Designing a nanobody against the transcriptional repressor AdcR

A tryptophan, with its broad two-ring side chain, is the most distinctive residue of a helical site on AdcR, a transcriptional repressor from Actinoalloteichus. Our binder for this target is a 118-residue nanobody. Every structure and binding outcome here comes from computer prediction, not from measurement.

The target sequence is: MHDETDEVCAVTASMLGIEQGPVSSAIVRVARAHKLLAGSLLTRLGLYPGQEIVLMLLAESGSTSQRDLVNRLGIHPSTVTKTVQRLERAGFICRTRSSRDARVMLVELTEAGSGLLDRLHGVWAELEEQTVAGLSGAERAELLSLLERLERSISTAPAARPSVARSG

The starting nanobody is: QVQLQESGGGLVQPGGSLRLSCAASGSTFRLSNMGWYRQVPGKERELVATISGSGSTIFADSARGRFTISRGNAKNTVYLQMNNLKPEDTAVYYCWSQLPLYVGGPTWGQGTQVTVSS

Numbering runs sequentially along each chain, not by an antibody scheme, and residues belong to the binder unless marked as the target's. Each variant is built on the best design so far, called the reference, and compared with it.

What do I58→D, L101→F and Y102→L together do to the interaction? I58, in the CDR2 loop, rests against target R140 and A141. In CDR3, L101 lies on target W124 and L127, while Y102 grazes target I53. The replacements are predicted to loosen the interaction greatly, leaving no reliable binding pose. A charge in place of nonpolar I58 may be costly, but the three effects cannot be separated.

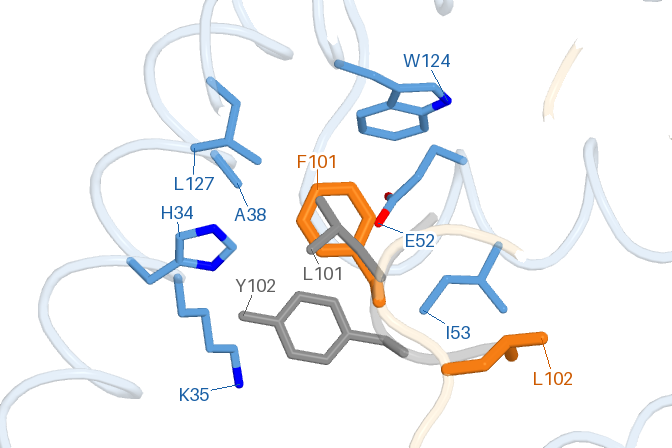
L101→F and Y102→L, with old side chains in gray, new ones in orange and target residues, including I53, W124 and L127, in blue. The close-ups each come from a single predicted structure, whose polar contacts are dashed; the text goes by what most predictions agree on, which may be fewer bonds.

Will S27→A, I58→V and P106→L let the binder engage more strongly? S27, in CDR1, hydrogen-bonds to the backbone of target A59, I58 meets target R140 and A141, and P106, in CDR3, has no lasting contact. No, predicted binding is far weaker, with no convincing placement. Alanine lacks the hydroxyl, valine is shorter and leucine frees the backbone, and any of these could contribute.

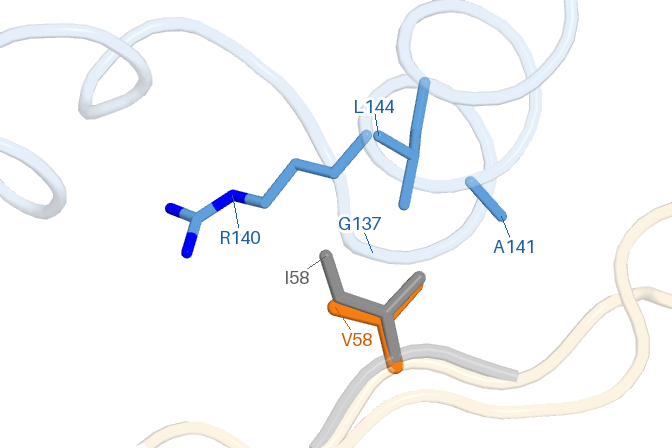
I58→V beside target G137, R140, A141 and L144.

In which direction does P100→A shift affinity, given that this CDR3 proline sits against target W124? Sharply downward, the prediction says, and the binder finds no settled pose. Proline probably does two jobs, covering part of the tryptophan and holding the loop in shape.

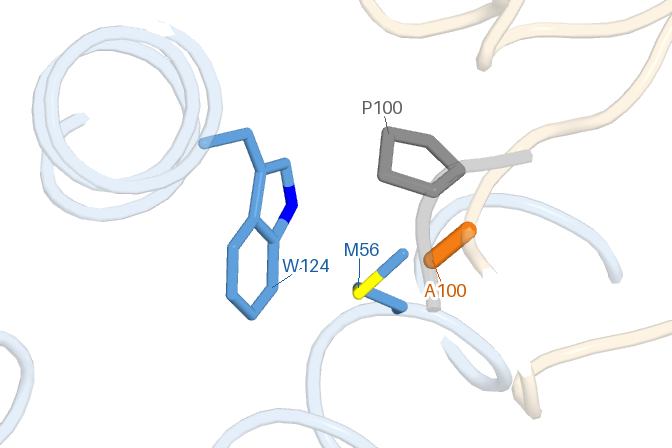
P100→A beside target M56 and W124.

Is S27→K, which removes the serine bonded to the backbone of target A59, affinity-enhancing, affinity-reducing or neutral? It is computed to be enhancing, and this variant becomes the reference. The lysine only brushes target A59, so the contacts do not explain the gain, though the serine's hydrogen bond appears dispensable.

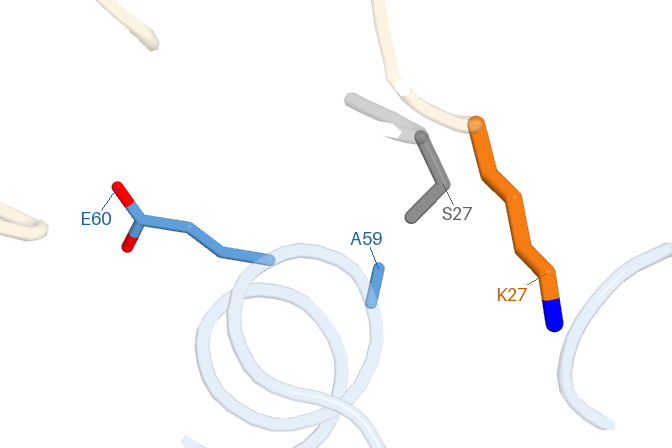
S27→K beside target A59 and E60.

How does L31→F compare with the reference, where this CDR1 leucine touches target L117 and H121? It is predicted to outperform the reference and is carried forward. Phenylalanine keeps both contacts and also reaches target M56 and W124. Its larger, flat ring seems to fill a mostly nonpolar hollow that leucine only partly occupies.

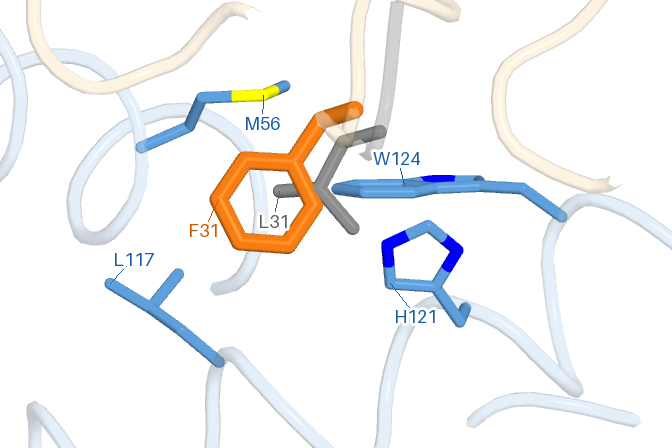
L31→F among target M56, L117, H121 and W124.

Is it true that R30→T makes a weaker binder? This CDR1 arginine forms a salt bridge with target D118 and a backbone hydrogen bond to target H121. True, modelled binding weakens. Threonine makes neither bond and merely skims target H121, and being short and neutral, it presumably cannot make up for the lost charge pair.

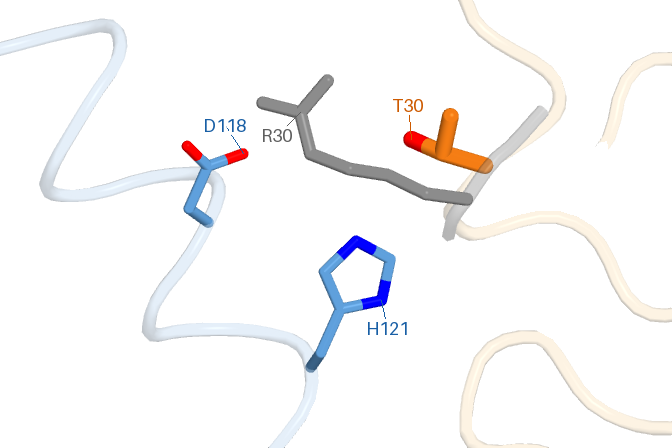
R30→T beside target D118 and H121.

What happens to the interaction with I58→Q, at the isoleucine lying against target R140 and A141? It is expected to loosen greatly. Glutamine still touches target R140 but loses target A141. Elsewhere, Y102 gives up a contact with target L57, while framework E44 gains a salt bridge to target R149. A polar amide probably suits alanine's methyl group and arginine's hydrocarbon stem less well than isoleucine does.

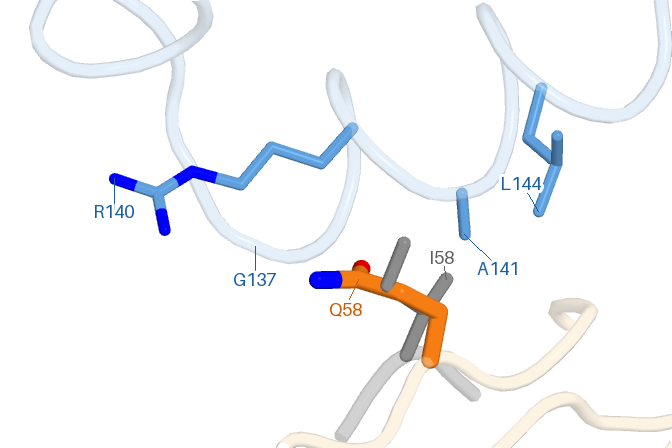
I58→Q beside target R140, A141 and L144.

Will K27→V, R30→N and F31→I give a firmer hold? In the reference, K27 grazes target A59, R30 bonds to target D118 and H121, and F31 nestles among target M56, L117, H121 and W124. No, the predicted hold is far weaker, and no trustworthy pose emerges. Losing the salt bridge and the ring together is a plausible cause, though no replacement is tested alone.

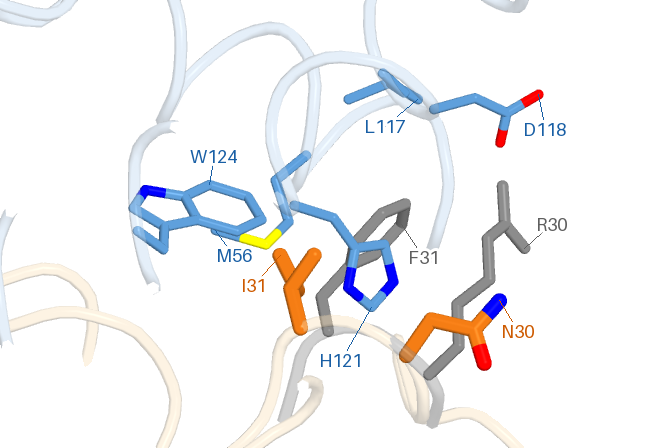
F31→I and R30→N among target M56, L117, D118, H121 and W124.

Which way does T28→H move affinity? This CDR1 threonine fits against target M56, A59 and E60, hydrogen-bonding to the last. Predicted affinity drops. Histidine keeps only a glancing contact with target E60, R30 loses its backbone bond to target H121, and L99 leaves target M56. The bulkier ring may push the binder out of a close fit.

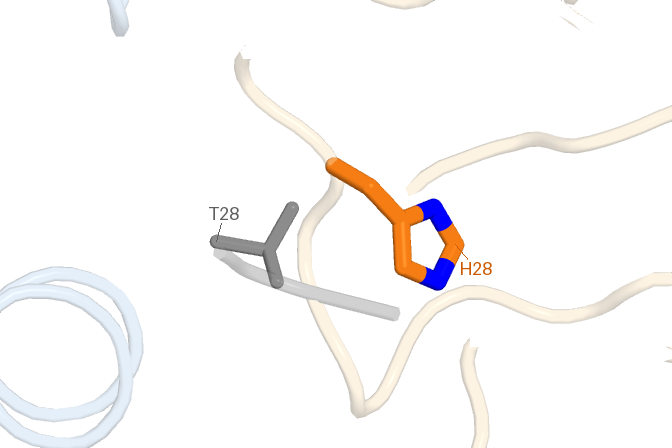
T28→H on the binder, shown without target residues.

How would you classify F31→R, which replaces the ring lodged among target M56, L117, H121 and W124? It is strongly affinity-reducing in the prediction, and the binder cannot be placed with confidence. Burying a charge among these largely nonpolar side chains is likely expensive.

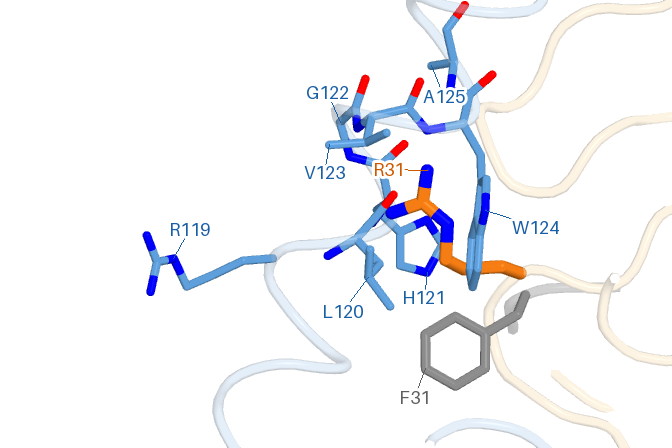
F31→R beside target L120, H121, W124 and A125.

How do K27→Y, S54→M and Y102→E fare against the reference? K27 lightly touches target A59, S54 in CDR2 skims target H121 and A125, and Y102 leans on target L57. The variant is expected to underperform by a wide margin, and it has no dependable pose. Glutamate beside a leucine is one suspect, but either of the enlarged side chains could share the blame.

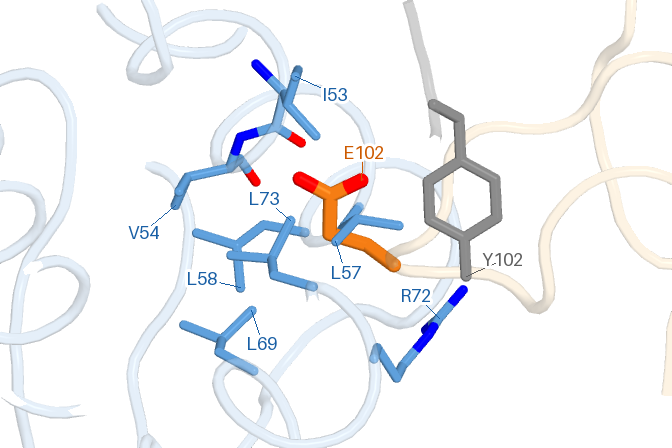
Y102→E near target I53, L57, L69 and R72.

True or false: does F31→Q weaken binding, by putting a neutral amide where the ring meets target M56, L117, H121 and W124? True, computed binding is far weaker, with no clear placement. Since glutamine carries no charge, the hollow seems to need nonpolar bulk, not simply neutrality.

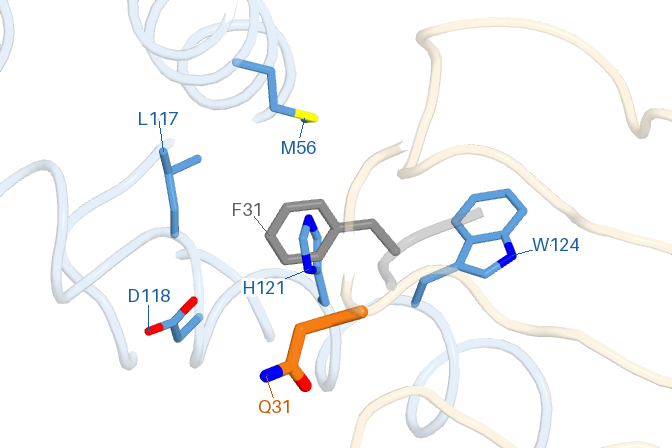
F31→Q among target M56, L117, H121 and W124.

What does L101→I do to the interaction, at the leucine resting on target W124 and L127? Nothing notable; the predicted interaction holds, and the reference keeps its leucine. Isoleucine stays on target W124 and trades target L127 for target I53, apparently an even exchange of nonpolar contacts.

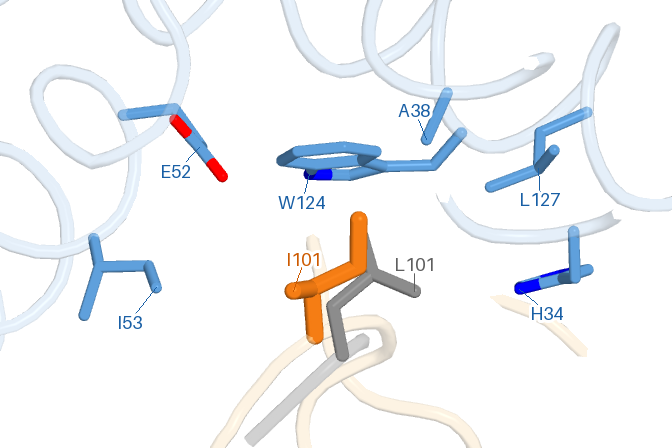
L101→I near target I53, W124 and L127.

Will S54→D strengthen engagement, where serine barely reaches target H121 and A125? No, the binder is predicted to engage less strongly. The aspartate lies against target A125, and both it and G53 gain backbone hydrogen bonds to target H121, while R30 loses its own. Added contacts need not help: stripping water from an unpaired charge may cost more than they return.

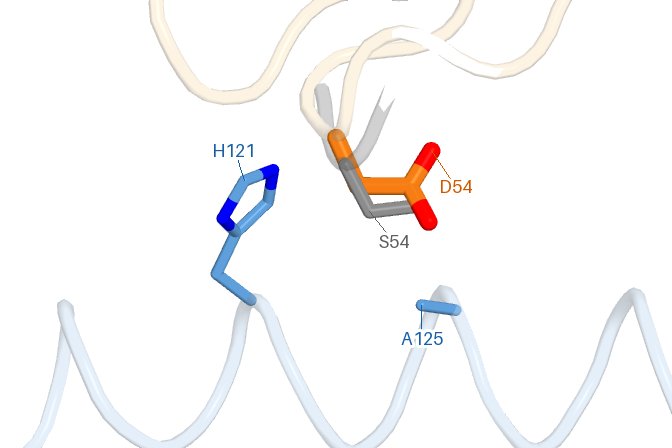
S54→D beside target H121 and A125.

In which direction do G26→D, T28→E and F59→P shift affinity? G26, in CDR1, has no regular partner, T28 meets target M56, A59 and E60, and F59, in CDR2, grazes target A141. Predicted affinity falls steeply, and no firm pose remains. The new acids may repel target E60, or proline may distort the binder's backbone, but this variant cannot tell us which.

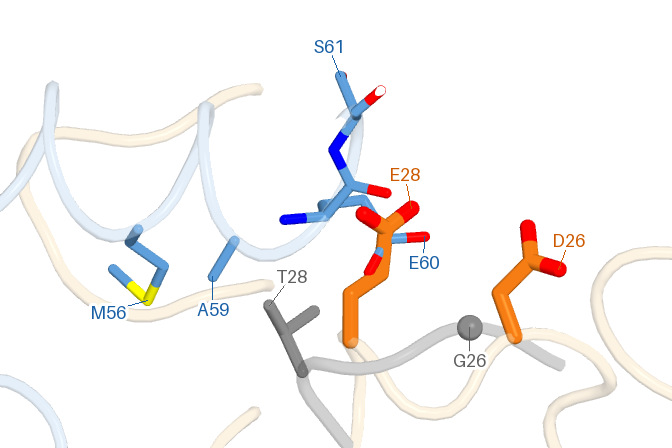
T28→E and G26→D near target M56, A59, E60 and S61.

Are L101→F, Y102→W and V103→P together enhancing, reducing or neutral? In CDR3, L101 touches target W124 and L127, Y102 touches target L57, and V103 has no persistent contact. They are predicted to enhance affinity, and all three are kept. F101 retains its partners and adds target H34, while W102 spans target M56 and L57. P103 still makes no lasting contact, and R30 loses its backbone bond to target H121. Larger rings probably cover more nonpolar surface and proline may stiffen the loop, but the credit belongs to the set.

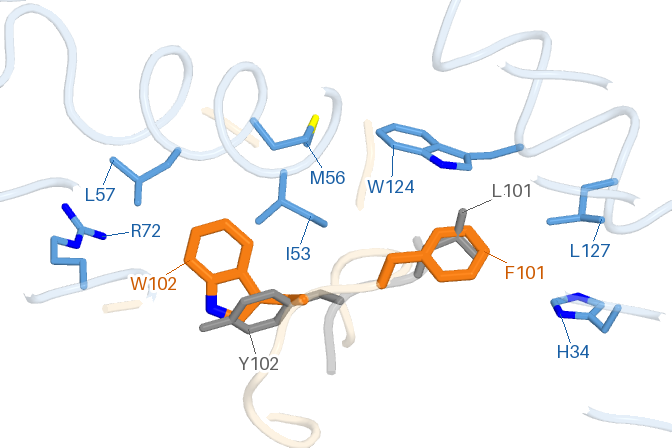
L101→F and Y102→W among target H34, M56, L57, W124 and L127.

The best design therefore carries S27→K, L31→F, L101→F, Y102→W and V103→P. It is predicted to bind far better than the start, with moderate confidence in the modelled interface.

Its sequence is: QVQLQESGGGLVQPGGSLRLSCAASGKTFRFSNMGWYRQVPGKERELVATISGSGSTIFADSARGRFTISRGNAKNTVYLQMNNLKPEDTAVYYCWSQLPFWPGGPTWGQGTQVTVSS

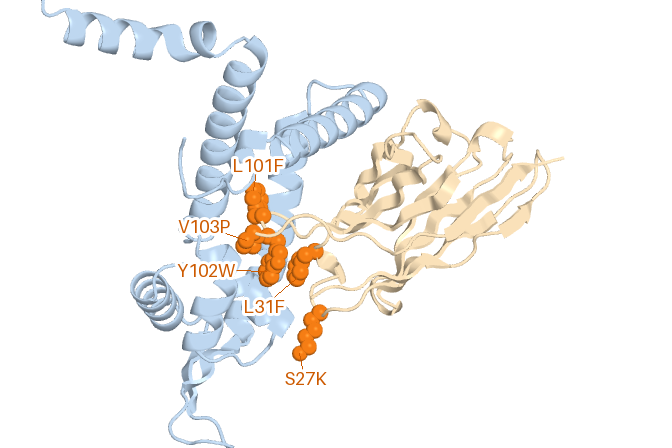
The whole final complex, with the target in pale blue, the binder in pale orange and side chains that differ from the start as orange spheres.

What, then, does this target want? The predictions favor nonpolar rings around target W124 and M56: phenylalanine at binder position 31, proline at 100, and F101, W102 and P103 as a group, with L99 alongside. Around that core, they favor a small hydrogen-bonding threonine at 28 for target E60, arginine at 30 for target D118, and lysine over serine at 27. Farther along, they favor nonpolar isoleucine at 58 against target R140 and A141. The framework contacts of Y37, E44 and L47 extend the interface but remain untested.

The predictions argue against polar or charged side chains at binder position 31, glutamine at 58, histidine at 28 and aspartate at 54, and against giving up either R30 or P100.